# Designing a minibinder against TsaE

The target is the bacterial tRNA threonylcarbamoyladenosine biosynthesis protein TsaE.

Target sequence: MPPMVTPAPNGSVEEYISRSEEDTLRIARSFAQSLKPGDIIALYGDLGAGKTEFVRGICQYFHVEELVSSPTFTIINQYVGTFPDGEEVVLYHVDLYRIKSPKELHDIGFAECVMTPDAIKMVEWSEHADQLLSLPHYAIFIDFAPDAETARIIRITHVKPEKVH

Starting binder sequence: SRFEKFKEKVEKMMDLNEEEFQKEYDEIWDEEEEEWEELEEEGDEELADDVFRMLLFLQIFEVMYQAKMRRQ

Every verdict on binding here comes from a prediction, with structures and outcomes alike computed rather than measured.

## Serine in place of Ile60

What does a small polar residue do at this spot in the binder's third helix?

It ranks far worse than the parent, the best design so far, and is dropped. Ile60 lies against the target's Ile108, Gly109 and Phe110, whereas the variant has no reliable pose. Serine is probably too small and polar for this oily patch.

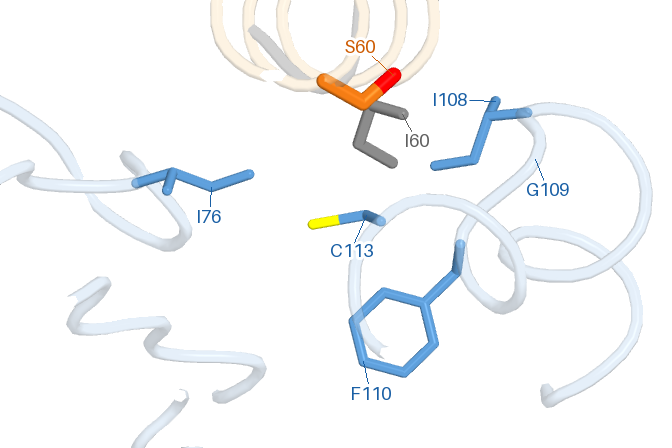
Serine (orange) in place of Ile60 (gray), overlaid on the parent's pose, with target residues including Ile108 and Phe110 in blue. Each close-up shows one of several predicted models, with close polar atoms joined by dashes; the discussion ignores those that don't recur across predictions.

## Aspartate in place of Phe52

How does an acid compare with an aromatic ring on the third helix?

The variant ranks far worse and cannot be placed with confidence. Phe52 rests against the target's Arg98. Aspartate could in principle pair with that arginine, but the site seems to favor a broad ring.

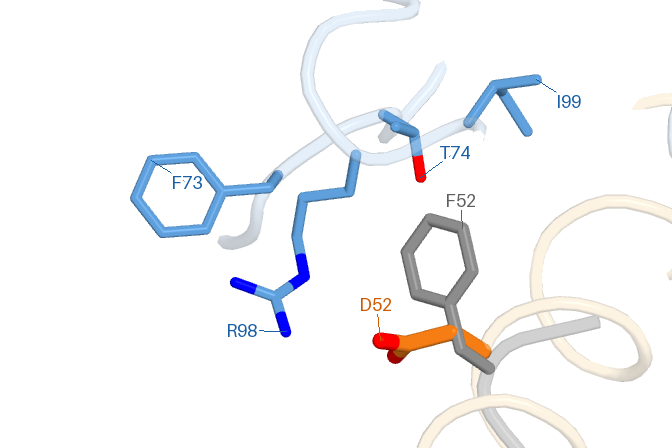
Aspartate in place of Phe52, overlaid on the parent's pose near target Phe73 and Arg98.

## Aspartate in place of Glu45, valine in place of Gln59, arginine in place of Ile60

What follows from changing these third-helix residues together?

The design ranks far worse, with no dependable pose. In the parent, Glu45 has no steady contact, while Gln59 hydrogen-bonds to the backbone of target Ile76. Valine cannot make that bond, and arginine brings charge to a nonpolar patch, so either could be responsible.

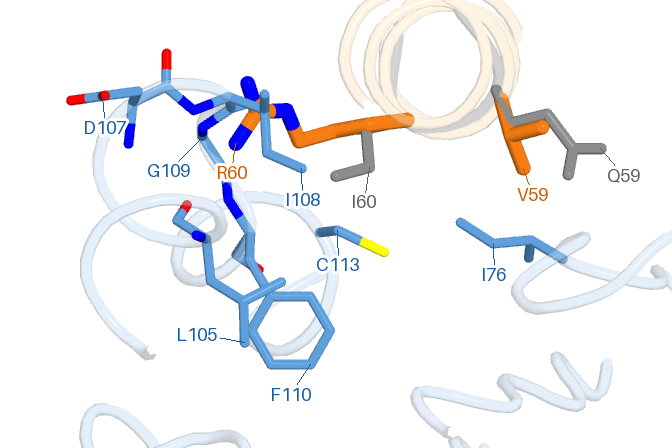
Arginine in place of Ile60 and valine in place of Gln59, overlaid on the parent's pose near target Ile76, Ile108 and Phe110.

## Phenylalanine in place of Val63

How does a larger hydrophobic residue fare farther along the third helix?

It ranks far worse. The ring meets the same target residues as valine, Ile76, Tyr92 and Cys113, but binder Arg70 loses its contact with target Val90 and its hydrogen bond to Tyr92. The added bulk may pry this end of the helix away.

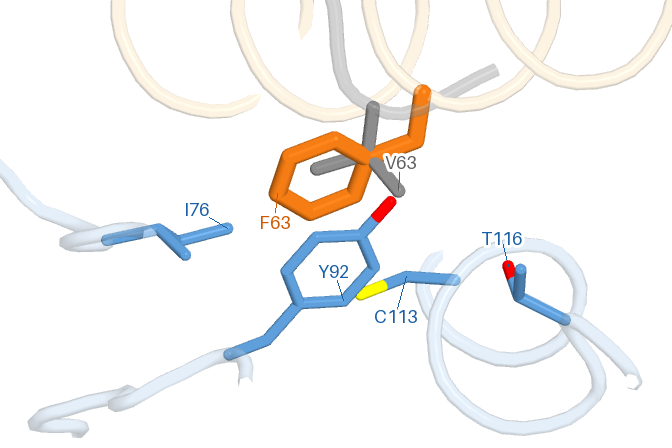
Phenylalanine in place of Val63, with target Ile76, Tyr92 and Cys113.

## Lysine in place of Glu33, phenylalanine in place of Leu56, leucine in place of Phe57

What comes of a second-helix charge reversal combined with two third-helix swaps?

The ranking is about the same, so the parent stays. Lys33 gains contact with target Phe73, Leu57 still meets target Ile108, and Phe56 reaches beyond Ile108 to target residues including Ile75, Leu96 and Leu105. Wider contact brings no clear gain, although the mutations could be offsetting one another.

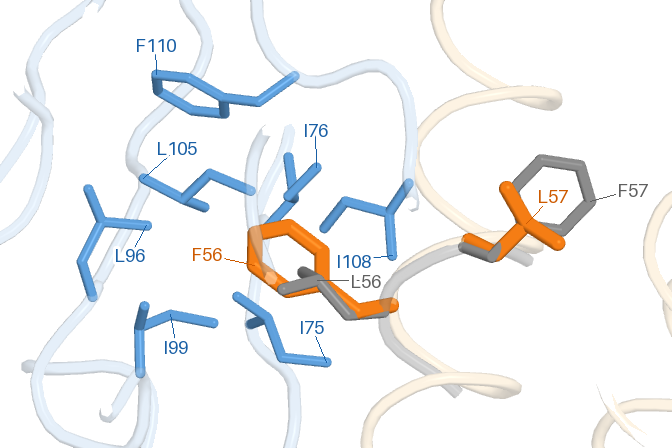
Phenylalanine in place of Leu56 and leucine in place of Phe57, with target Ile75, Leu105 and Ile108.

## Valine in place of Ile60

Does trimming one carbon from this third-helix side chain matter?

The variant ranks about level with the parent and is not kept. Valine retains target Ile108 but no longer reaches Gly109 or Phe110. Set beside the serine trial, this suggests that staying hydrophobic matters more than that carbon.

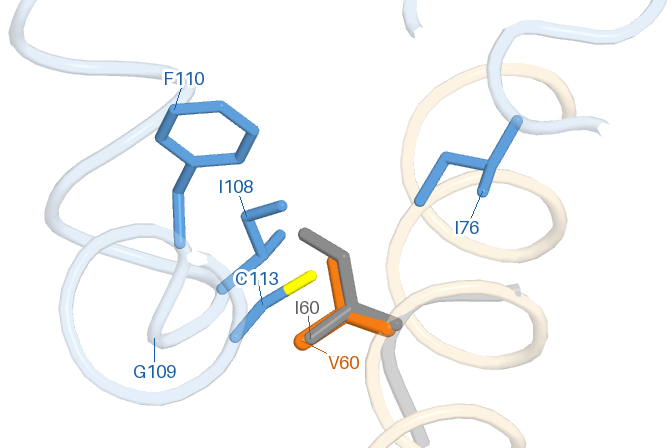
Valine in place of Ile60, with target Ile108, Gly109 and Phe110.

## Asparagine in place of Phe52, leucine in place of Met64, lysine in place of Arg71

How do these mutations, spread along the third helix, affect the design?

Together they rank far worse and leave the pose uncertain. In the parent, Met64 touches target Glu112 and Arg71 only grazes target Pro117. Losing the ring against target Arg98 is a plausible cause, as with aspartate, but this trial does not isolate it.

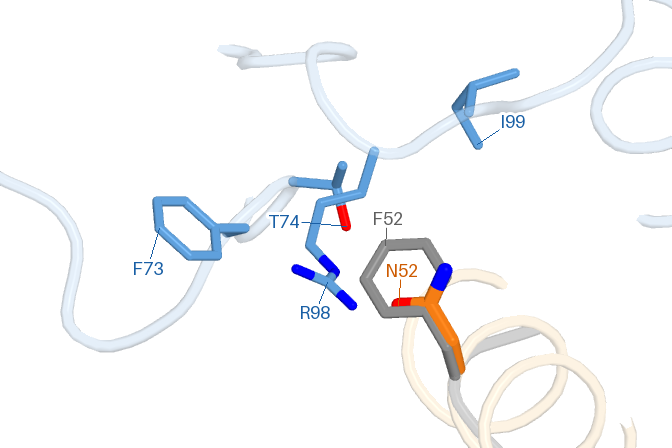
Asparagine in place of Phe52, overlaid on the parent's pose near target Phe73 and Arg98.

## Arginine in place of Glu32

What happens when this second-helix charge is reversed?

The design ranks better and becomes the parent. Neither side chain touches the target steadily, although nearby binder Trp36 gains contact with target Arg98. The effect may be indirect, and the contacts do not settle its cause.

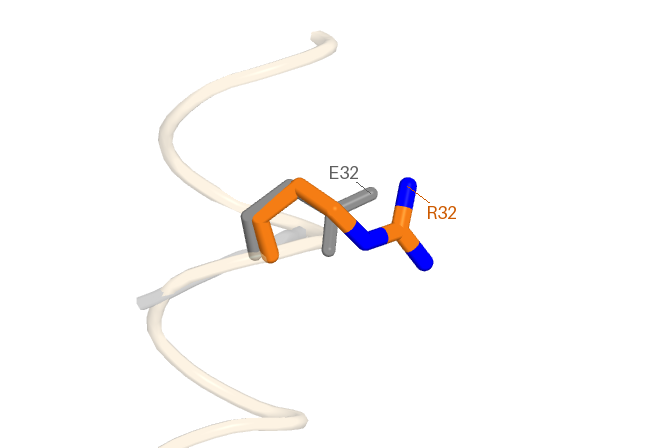
Arginine in place of Glu32, with no target residue near enough to draw.

## Tyrosine in place of Trp36, phenylalanine in place of Ile60, asparagine in place of Gln66

Where does one mutation in the second helix, with two in the third, leave the design?

It ranks better, and all three are carried forward. Tyr36 keeps tryptophan's contact with target Phe73 and trades packing against Arg98 for a hydrogen bond. Phe60 keeps target Ile108 and Phe110 while adding Ile75, Ile76 and Cys113. Asn66 hydrogen-bonds to target Gln78, which Gln66 only brushes. Fuller packing and new polar bonds may both contribute.

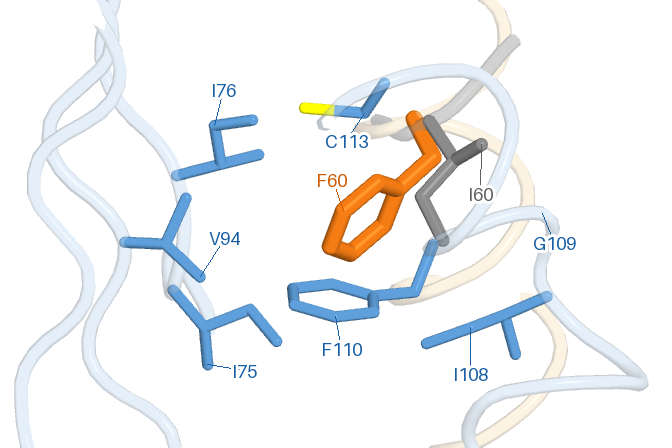
Phenylalanine in place of Ile60, with target Ile75, Ile76, Ile108, Phe110 and Cys113.

## Tryptophan in place of Phe3, lysine in place of Gln59, valine in place of Phe60

What results from a larger first-helix ring alongside these third-helix mutations?

This combination ranks worse. Trp3 meets target Ile108, where Phe3 meets target Asp107. Lys59 touches target Ile76 but lacks glutamine's hydrogen bonds to the backbone of target Phe73, Ile75 and Ile76. Of Phe60's target partners, valine keeps only Ile108. Either loss could explain the decline.

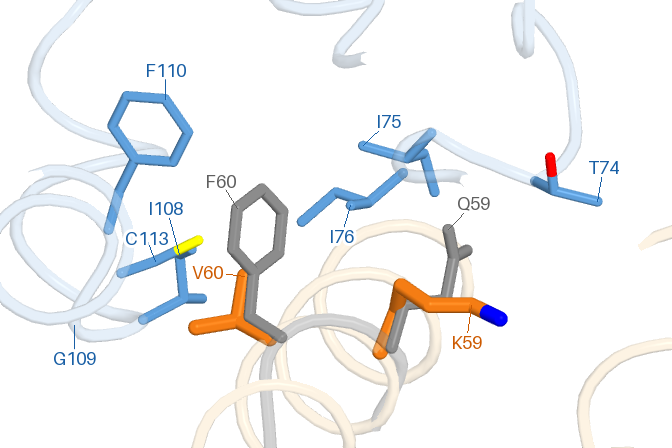
Valine in place of Phe60 and lysine in place of Gln59, with target Ile75, Ile76 and Ile108.

## Methionine in place of Arg53

What is the effect of removing this positive charge from the third helix?

The variant ranks far worse and adopts a different pose. Arg53 lies against target Glu104, whereas methionine ends up grazing target Asp130. Arginine may help orient the binder beside the target's acidic Glu104 and Asp107.

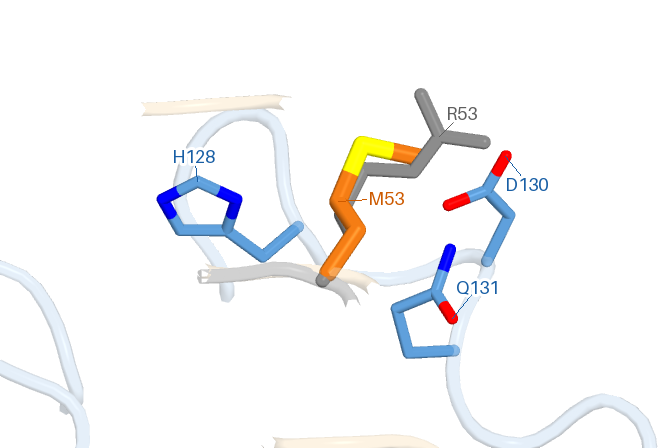
Methionine in place of Arg53, with the parent overlaid on the new pose near target His128, Asp130 and Gln131.

## Lysine in place of Glu33, leucine in place of Gln59, aspartate in place of Asn66

How does the design respond to these mutations across the second and third helices?

It ranks far worse, and no trustworthy pose emerges. In the parent, Glu33 touches target Phe73, Asn66 bonds to target Gln78, and Gln59 bonds to the target's backbone. Leucine's side chain cannot make those backbone bonds, a likely cost that is not separated from the other mutations.

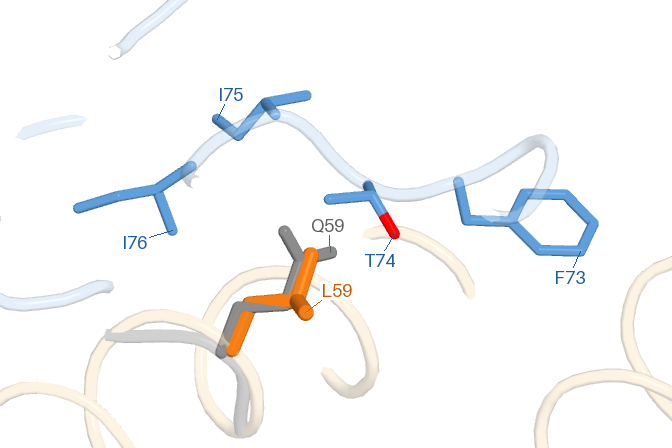
Leucine in place of Gln59, overlaid on the parent's pose near target Phe73, Thr74, Ile75 and Ile76.

## Arginine in place of Leu56

How does a long, charged side chain do midway along the third helix?

Arginine ranks worse. It keeps leucine's contacts with target Ile75 and Ile108 but loses Glu104, despite their opposite charges. The two isoleucines probably prefer a nonpolar neighbor.

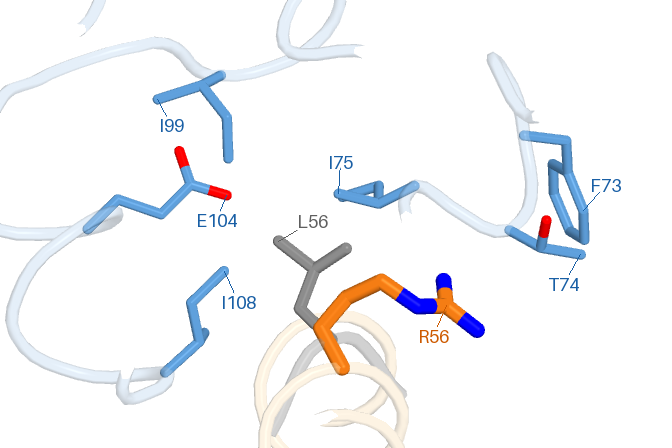
Arginine in place of Leu56, with target Ile75, Glu104 and Ile108.

## Isoleucine in place of Phe57

What changes when this third-helix ring becomes a branched chain?

The result ranks worse than the parent. Both residues touch target Ile108, so the contacts do not explain the difference. An aromatic ring may not be essential, since leucine is tolerated here alongside other mutations.

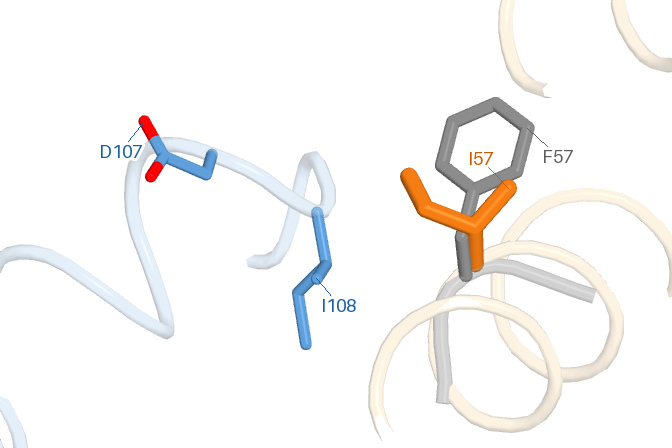
Isoleucine in place of Phe57, with target Asp107 and Ile108.

## Tryptophan in place of Phe52

What does a larger ring do at this third-helix position?

Tryptophan ranks better, giving a new parent. Like phenylalanine, it lies against target Phe73 and Arg98. Meanwhile, binder Leu56, Gln59 and Phe60 gain packing against target Ile99, Ile76 and Gly109, respectively. The broader ring may seat the helix more snugly.

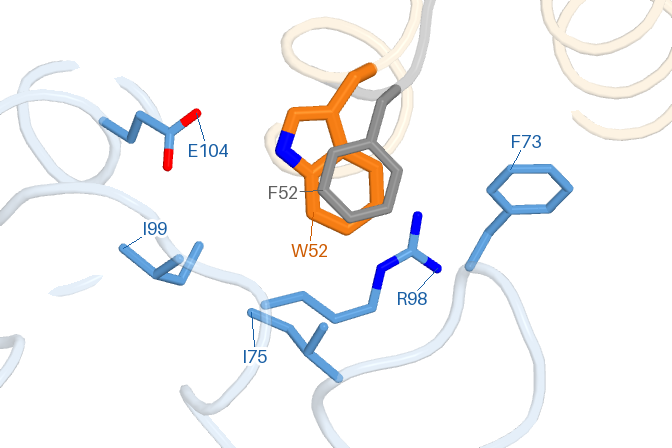
Tryptophan in place of Phe52, with target Phe73, Arg98 and Ile99.

## Glutamate in place of Asp50

Does lengthening this third-helix acid make a difference?

The ranking is essentially unchanged, and the parent stays. Neither residue has a steady target contact, which fits the neutral result.

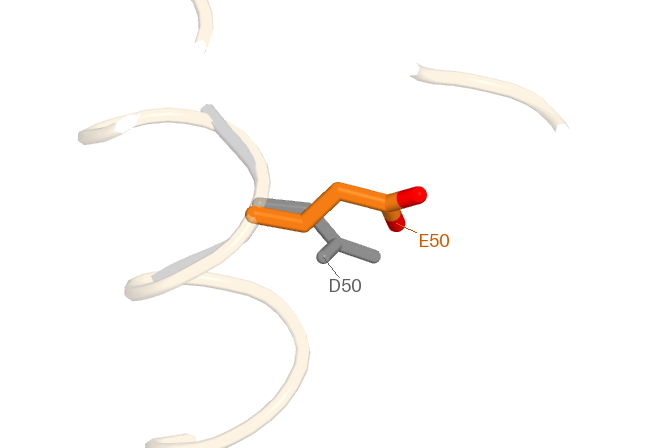
Glutamate in place of Asp50, with no target residue near enough to draw.

## Tyrosine in place of Trp29, lysine in place of Glu33, methionine in place of Arg53

How does methionine at position 53 fare together with two second-helix mutations?

The set ranks far worse and is dropped. Tyr29 only skims target Phe73, which Trp29 lies against, while Lys33 keeps glutamate's contact there. Met53 meets target Glu104, and binder Leu56 and Phe60 lose target Ile99 and Gly109, respectively. Although Arg53 only brushes the target in this parent, the earlier methionine trial makes its loss a likely contributor.

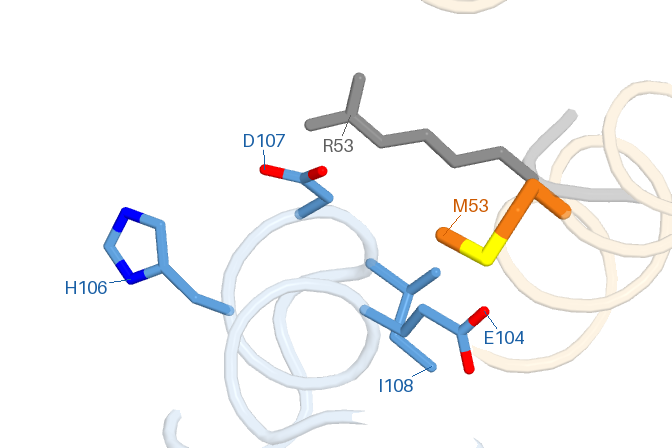
Methionine in place of Arg53, with target Glu104, His106, Asp107 and Ile108.

## The final design and what TsaE wants

The best design has this sequence: SRFEKFKEKVEKMMDLNEEEFQKEYDEIWDEREEEYEELEEEGDEELADDVWRMLLFLQFFEVMYNAKMRRQ

It ranks far better than the start and has a confident predicted interface. It carries arginine in place of Glu32, tyrosine in place of Trp36, tryptophan in place of Phe52, phenylalanine in place of Ile60 and asparagine in place of Gln66.

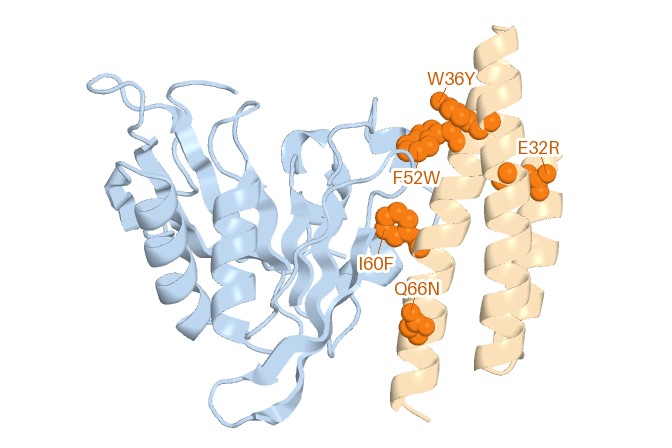
The final complex, with the target in pale blue, the binder in pale orange and the side chains that differ from the start as orange spheres.

The predictions favor an interface carried by the binder's third helix. Position 52 suits a large aromatic against target Phe73 and Arg98. Positions 56, 57 and 60 suit hydrophobic residues around target Ile108, with leucine, phenylalanine and phenylalanine in the best design, while position 63 does better with compact valine than with phenylalanine.

Around that core, the favored design keeps Gln59 bonded to the target's backbone, Asn66 bonded to target Gln78, and salt bridges from Asp49 and Arg70 to target Lys100 and Asp118. Its second helix surrounds target Phe73 with Trp29, Glu33, Tyr36 and Glu37. Arginine is favored at binder positions 32 and 53 despite little direct contact.

The predictions disfavor small polar residues at 52 or 60, arginine at 56, methionine at 53, isoleucine at 57 and a bulky ring at 63. Replacing Gln59 also looks risky, although that evidence comes only from combined mutations.